A nanobody against the ADP-ribose pyrophosphatase YjhB

An arginine stands on one strand of this site, able to offer a salt bridge, hydrogen bonds or a long flank to lean against. Around it lie two tryptophans and an acidic loop. The target is YjhB, a NUDIX-family ADP-ribose pyrophosphatase from Aestuariispira insulae, and the binder is a nanobody.

Target sequence: MIMADGERFKLPASVFVMAREAGRVLLLRRNNTGWMDGHFSLPAGRIKGGETLVSAARRELEEETSLVAKESALFLAHVLHSRNEDGQEWTGYFFECSRFDGSPYLNEPNKHDRLGWYEADQYPSPLVPYVAQALSAIRCSQPFSAYGWAATG

Starting nanobody: QVQLQESGGGLVQAGGSLRLSCTVSGRTSGPNLMGWFRQAAGKGREFVAAMSLKTGKTYHTDSVKGRFTISKDSAKNTMYLQMNSLKPEDTAVYYCAHIDFDDPFDFLDDAVNWGQGTQVTVSS

Predicted starting complex, target first:
């Protein structure tokens, strides 16, 4: 649909949390969502109005895993600009977090069926492809990447 | 201003079929996706199926893949869910909604403009 005159392009923001413990990263396997089921991803979600990006990251981590972190323990590590086959765009903000309270638990069992700590050279397969790209970029200290732009033309 | 209305629910025997309709009224320059969701008694809403209005690409949760087909009739501003081979576990209130984005986090979290719902009951 062609946008009416005066409408602004909108770029949604989503947050991801790379929780780390003893060199391992917490990953969750998607299930029953209709998209990339069987693939591992990070705790993540869309921002809601009235919150900062770091507040959203803290909230999503707790909502999906029960892990509780202070905002001061969340550090932005990577920004990913995604474009899908339909030309829809979003920006992902990937935070690292190494200090938190609690033990991880699947709080949304209707959306994820597995949760675990994985070494970087032993990540489970398959990962959601943009998550795999972001994790690789973080390891290489790259602050930005684009996903899906070359493939969608 | 945008309103979605579901219809076509009812009581059906296991193995039977139903077709749900979702009619869009009001002026809309709405999101690129529309979808079906359901809520069984005592449970949260869950994603069932979605369709890109731009490309026609469809998405289905694993439990309905191969049994449910989502389609549209643009001339009538209506989206359909054809449900075949129904099972008692398909019993739920079914809702339609727009989905703001077709990106990979959670169709349910991106759902807006919810309809009122229609009950589907599958007896064994």
């Amino acid at each position: 649909m062609i946008m009416a005159d005066g409408e602004r392009f909108k770029l949604p923001a989503s947050v991801f949390v790379m929780a780390r413990e003893a060199g391992r990263v917490l990953l969750l396997r998607r299930n029953n969502t209709g998209w990339m089921d069987g693939h591992f991803s990070l705790p993540a979600g869309r921002i809601k109005g009235g919150e900062t990006l770091v507040s959203a990251a803290r909230r999503e981590l707790e909502e999906e895993t029960s892990l509780v972190a202070k905002e001061s323990a969340l550090f932005l590590a990577h920004v990913l600009h995604s474009r899908n086959e339909d030309g829809q765009e979003w920006t992902g903000y990937f935070f690292e977090c190494s200090r938190f309270d609690g033990s991880p638990y699947l709080n949304e069992p209707n959306k994820h069926d597995r949760l675990g700590w994985y070494e970087a050279d032993q990540y489970p397969s398959p990962l959601v492809p943009y998550v795999a790209q972001a994790l690789s970029a973080i390891r290489c200290s790259q602050p930005f990447s684009a996903y899906g732009w070359a493939a969608t033309g | 201003q945008v309103q979605l209305q579901e219809s076509g629910g009812g009581l059906v025997q296991a193995g039977g079929s139903l077709r749900l309709s979702c009619t869009v009224s009001g002026r809309t320059s709405g999101p690129n996706l529309m979808g079906w969701f359901r809520q069984a008694a005592g449970k949260g809403r869950e994603f069932v199926a979605a369709m890109s209005l731009k490309t026609g690409k469809t998405y289905h949760t694993d439990s309905v893949k191969g049994r449910f087909t989502i389609s549209k009739d643009s001339a009538k501003n209506t989206m359909y869910l054809q449900m075949n081979s129904l099972k008692p576990e398909d019993t739920a209130v079914y809702y339609c909604a727009h989905i703001d984005f077709d990106d990979p986090f959670d169709f349910l979290d991106d759902a807006v403009n919810w309809g009122q719902g229609t009950q589907v009951t599958v007896s064994s």

Every structure here, and every gain, loss or tie, is a computational estimate rather than a measurement. Numbering runs sequentially along each chain, without an antibody scheme. Replacements are always in the binder, and each variant is compared with its parent, the best design so far.

Q: What do you predict p.Asp102Thr/p.Pro104Gly/p.Phe105Met does to target engagement?

A: Probably stronger engagement, and this becomes the parent. All three positions lie in CDR3. Asp102 bonds to the target's Asn84 but sits near the like-charged Asp86; threonine removes that charge and rests on target Pro12 and Trp90. Gly104 gains a backbone hydrogen bond to target Arg30. Met105 keeps phenylalanine's contacts with target Ser14, Phe16 and Ala44, trading Trp90 for Gly45. Relieved repulsion may help, but the credit is shared.

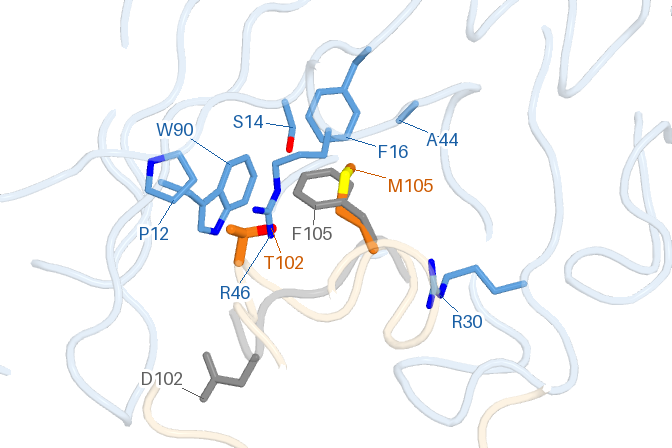
Replacements p.Asp102Thr/p.Phe105Met near target Pro12, Phe16 and Trp90, with old side chains gray, new ones orange and target residues blue. These views use one predicted model apiece and draw its polar contacts as dashes; some don't hold up in repeat predictions, and the text doesn't count them.

Q: Would p.Thr55Ser/p.Ala111Val strengthen the binder's grip?

A: Yes, the predicted grip is much stronger, and both are kept. In CDR2, serine gives up threonine's hydrogen bond and packing with target Asp86. Position 111 in CDR3 has no lasting contact either way. These local changes do not explain the gain, although CDR1 now engages: binder Gly30 and Asn32 bond to target Gln88 and Asp86, respectively.

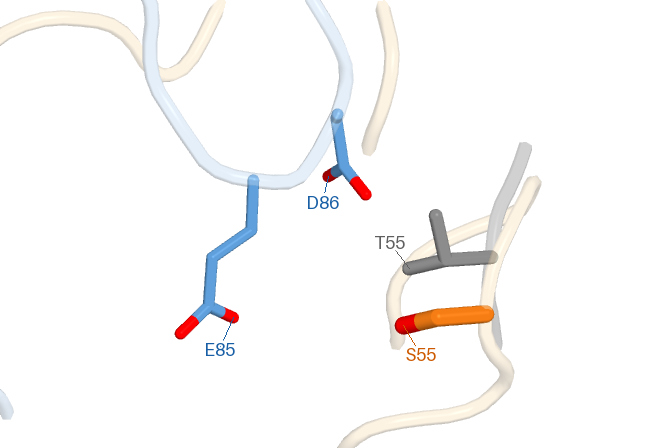
Replacement p.Thr55Ser beside target Glu85 and Asp86.

Q: Is binding diminished in the p.Leu33Lys/p.Ser55Lys variant?

A: Yes, predicted binding falls sharply, and the parent stays. Both original residues only graze target Asp86. Lys33 in CDR1 forms a salt bridge with it, and Lys55 bonds to the backbone of target Glu85. However, binder Gly30 and Lys54 lose their hydrogen bonds to that stretch. Long side chains may disturb the fit despite complementary charge.

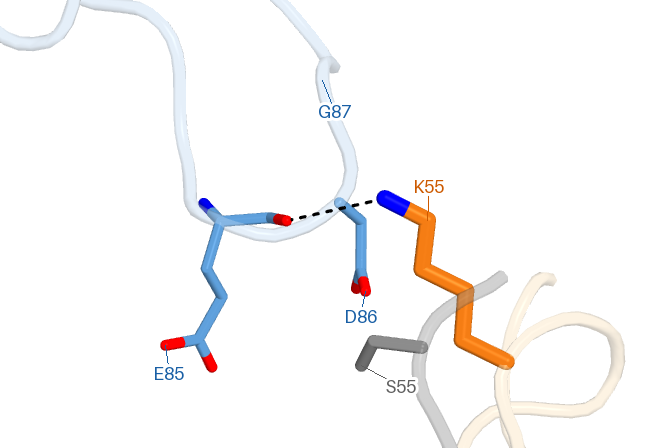
Replacement p.Ser55Lys with target Glu85, Asp86 and Gly87.

Q: Does p.Gly30Asn/p.Asp103Tyr improve binding?

A: No, predicted binding is worse, so both are dropped. Asp103 in CDR3 makes a salt bridge with target Arg46, bonds to Ser14 and Tyr130, and lies against Trp90. Tyrosine, bulky and uncharged, settles against target Trp35 and Asn84 instead. Asn30 loses glycine's backbone bond to target Gln88. Dismantling the aspartate's network is a plausible cost.

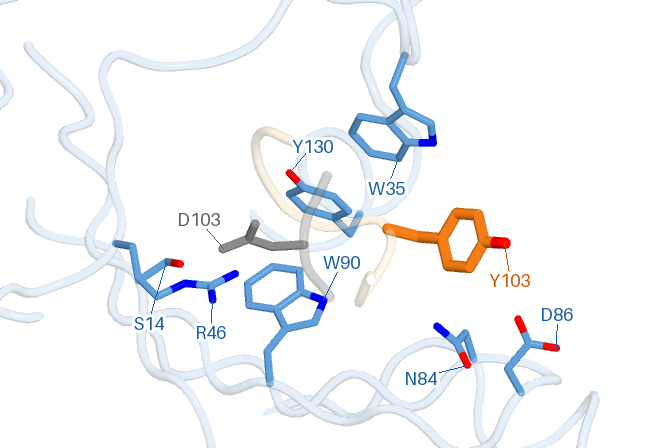
Replacement p.Asp103Tyr among target Ser14, Trp35, Arg46 and Trp90.

Q: How do you expect p.Thr102Ile/p.Asp110Asn to affect engagement?

A: Probably weaker engagement; the parent stands. In this parent, Thr102 hydrogen-bonds to target Arg46 and, through its backbone, to Asn84 and Trp90. Isoleucine packs more widely but makes none of those bonds. Asn110, also in CDR3, loses aspartate's salt bridge to Arg46. The arginine seems to prefer polar or acidic partners here.

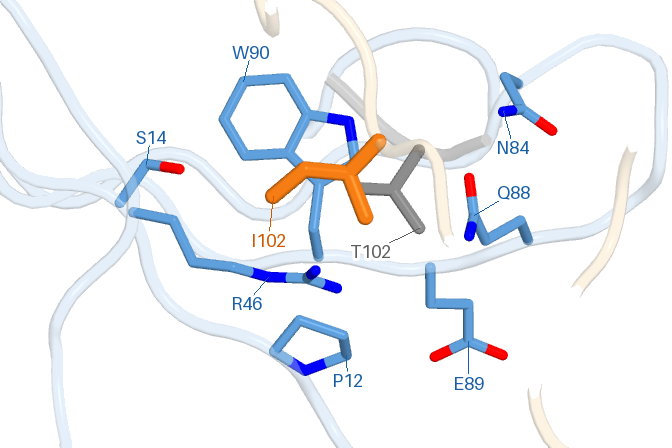
Replacement p.Thr102Ile near target Pro12, Arg46, Gln88 and Trp90.

Q: Would p.Thr102Gly/p.Met105Pro tighten the hold on the target?

A: No, the modelled hold weakens greatly, and neither is kept. Glycine loses threonine's bonds and its packing against target Trp90. Proline retains the backbone bond to target Arg30 but vacates methionine's patch of Ser14, Phe16, Ala44 and Gly45. Losing both sets of contacts together is the likely trouble.

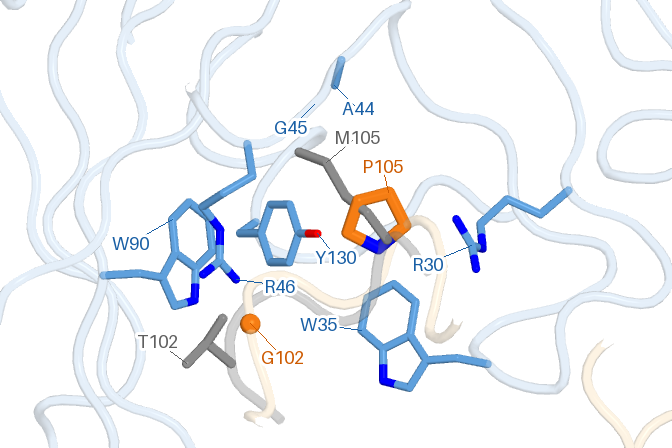
Replacements p.Thr102Gly/p.Met105Pro with target Arg30, Ala44, Arg46 and Trp90.

Q: Does the p.Tyr59Ser/p.Phe101Met variant show diminished binding?

A: Yes, markedly so in the prediction, and it is discarded. Tyr59 in CDR2 and Phe101 in CDR3 both lean on target Trp35. Serine exchanges that contact for a bond to the backbone of target Gly34. Methionine still reaches Trp35, but the backbone bond from position 101 to target Asn84 disappears. Removing two rings may leave the tryptophan poorly cradled.

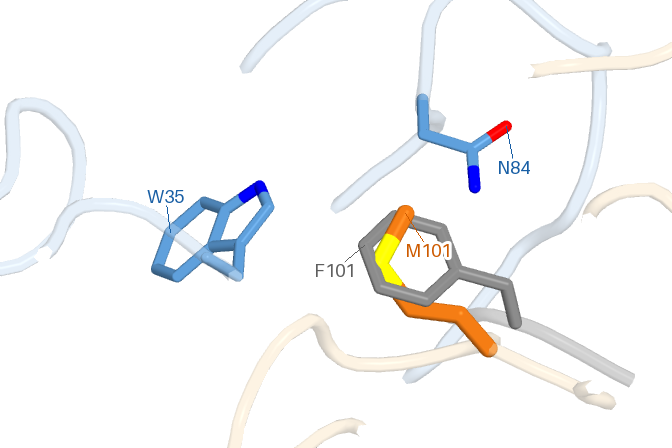
Replacement p.Phe101Met beside target Trp35 and Asn84.

Q: Is binding improved by p.Tyr59Trp/p.Asp100Glu/p.Phe101Tyr?

A: No, predicted binding is far worse, and the parent remains. Trp59 only brushes target Trp35, and the longer Glu100 in CDR3 loses aspartate's bond to target Gln88. Tyr101 preserves phenylalanine's contacts, yet binder Thr102 loses its bond to target Asn84, and Asp103 its salt bridge to Arg46. Aromatic character alone appears insufficient around Trp35.

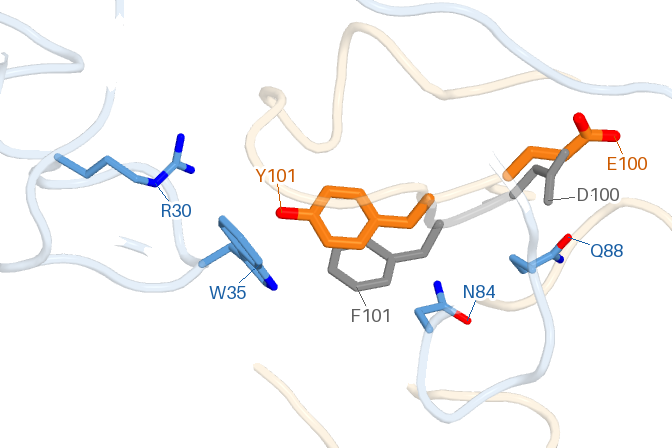
Replacements p.Asp100Glu/p.Phe101Tyr near target Trp35, Asn84 and Gln88.

Q: What consequence do you predict for p.Met105Leu?

A: Probably stronger engagement, giving a new parent. Leucine keeps the packing against target Phe16, Ala44 and Gly45, though it gives up Ser14 and the backbone bond to Arg30. Binder Asn32 also gains a bond to target Gln88. This replacement acts alone, so it earns the credit; perhaps a branched, less flexible side chain suits this nonpolar patch.

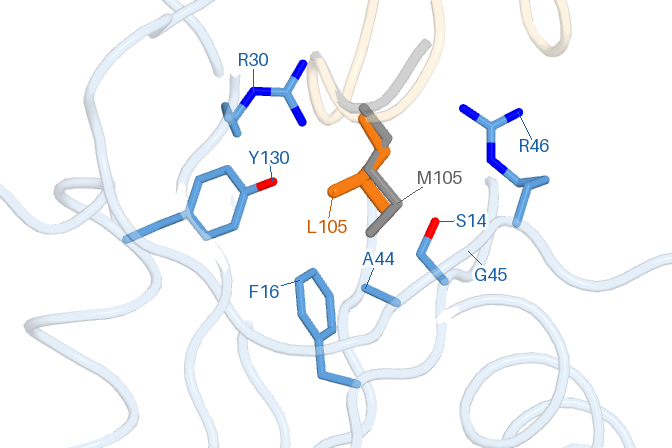
Replacement p.Met105Leu with target Phe16, Ala44 and Gly45.

Q: Would p.Leu33Phe/p.Phe101Trp make the grip firmer?

A: No, the computed grip is much weaker, so both are rejected. Phe33, like leucine, hardly engages the target. Trp101 still meets target Trp35 but loses the backbone bond to Asn84, and binder Asn32 lets go of target Asp86. The added bulk may displace neighbouring polar contacts.

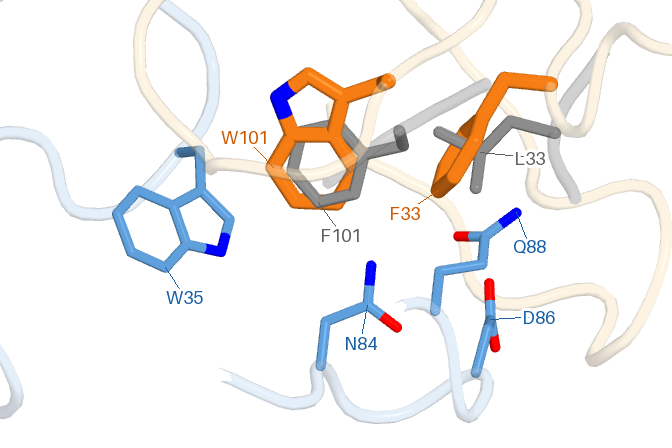
Replacements p.Leu33Phe/p.Phe101Trp near target Trp35, Asn84 and Asp86.

Q: Is binding reduced in the p.Asn32Ser/p.Leu33Tyr/p.Ser55Ile variant?

A: Yes, a large drop is predicted, and the parent is retained. Binder Asn32 bonds to and packs against both Asp86 and Gln88 of the target; serine keeps only the Gln88 bond. Tyr33 now bonds to Asp86 and Ile55 rests against it, while framework Asp62 and Ser63 lose backbone bonds to the target's own Asn32. The new contacts apparently cannot repay these losses.

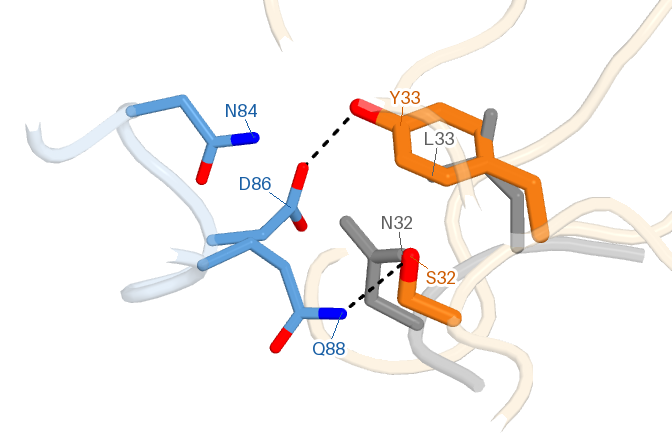
Replacements p.Asn32Ser/p.Leu33Tyr beside target Asp86 and Gln88.

Q: Does p.Leu105Pro improve binding to the target?

A: No, it worsens predicted binding, and leucine stays. Proline touches target Ala44 and Gly45 and regains the backbone bond to Arg30, but misses Phe16. Binder Asp103 also loses its links to target Ser14 and Arg46. This lone replacement suggests that proline is too short for the patch, or that it reshapes CDR3.

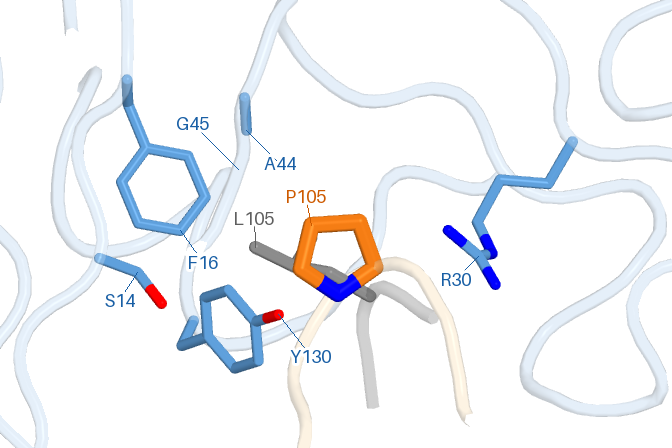
Replacement p.Leu105Pro with target Phe16, Arg30, Ala44 and Gly45.

Q: What do you predict for engagement with p.Gly30Ser/p.Tyr59Phe/p.Asp109Tyr?

A: Probably no real change, so the parent stays. Phe59 holds target Trp35 as tyrosine does, suggesting that the hydroxyl is dispensable. In CDR3, Tyr109 packs against target Gly45 and Arg46, where aspartate makes only glancing contact. Meanwhile binder positions 30, 32 and 100 lose their bonds to target Gln88. Gains and losses may cancel.

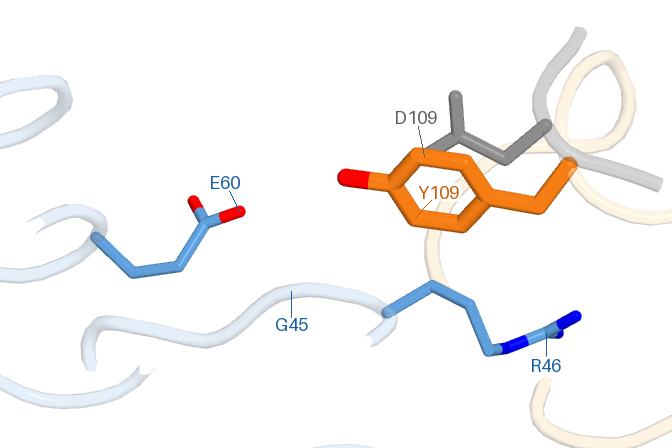
Replacement p.Asp109Tyr near target Gly45 and Arg46.

Q: Would p.Ser55Leu/p.Phe101Leu/p.Asp103Tyr strengthen the grip?

A: No, the predicted grip is far weaker, and all three are dropped. The replacements remove a ring facing target Trp35 and the charge facing Arg46, and add bulk beside Asp86. No reliable bound arrangement emerges, so new contacts cannot be read.

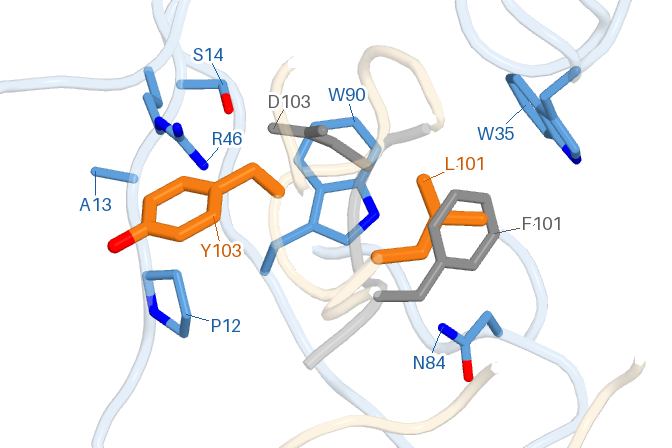
Replacements p.Phe101Leu/p.Asp103Tyr with target Trp35, Arg46 and Trp90.

Q: Is binding diminished with p.Gly30Ser/p.Asp100Glu?

A: No, predicted binding is about the same, and the parent is unchanged. Both positions lose their bonds to target Gln88, as does binder Asn32. Those bonds therefore look expendable, which suggests that Glu100 alone does not explain the earlier fall with Trp59 and Tyr101.

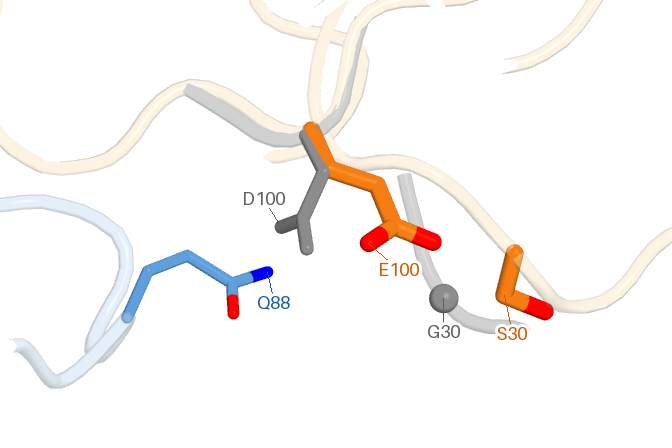
Replacements p.Gly30Ser/p.Asp100Glu near target Gln88.

The best design overall is p.Thr55Ser/p.Asp102Thr/p.Pro104Gly/p.Phe105Leu/p.Ala111Val. It is predicted to bind far better than the start, with a confidently modelled interface.

Final nanobody: QVQLQESGGGLVQAGGSLRLSCTVSGRTSGPNLMGWFRQAAGKGREFVAAMSLKSGKTYHTDSVKGRFTISKDSAKNTMYLQMNSLKPEDTAVYYCAHIDFTDGLDFLDDVVNWGQGTQVTVSS

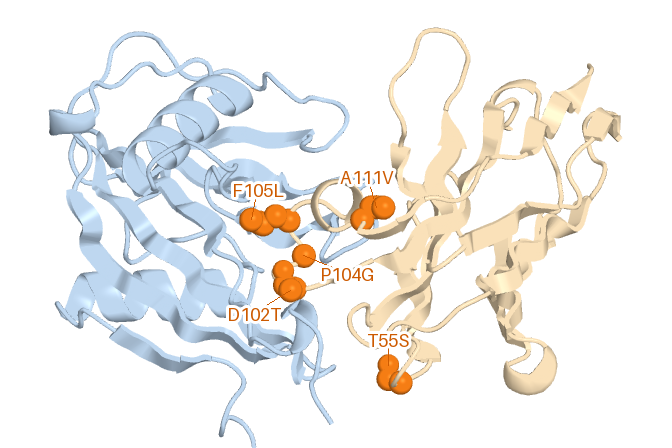
The whole final complex, with the target pale blue, the binder pale orange and side chains that differ from the start as orange spheres.

What does this target want? The predictions favor an interface centred on CDR3. Binder position 105 needs a nonpolar side chain that reaches target Phe16, with leucine ahead of methionine and proline, the clearest preference because it is tested alone. The rest is inferred from grouped replacements. Target Arg46 favors a small hydroxyl at binder 102 and aspartates at 103 and 110, while Gly104 offers its backbone to target Arg30. Target Trp35 favors phenylalanine at 101 and tyrosine or phenylalanine at 59. Around target Asp86, the favored binder residues are Asn32, Leu33 and a small Ser55, whereas bonds to Gln88 seem negotiable.

The predictions argue against proline at 105, tyrosine at 103, larger residues at 33 and 55, and changing the phenylalanine at 101. Even a new salt bridge can come with a predicted loss when the surrounding contacts give way.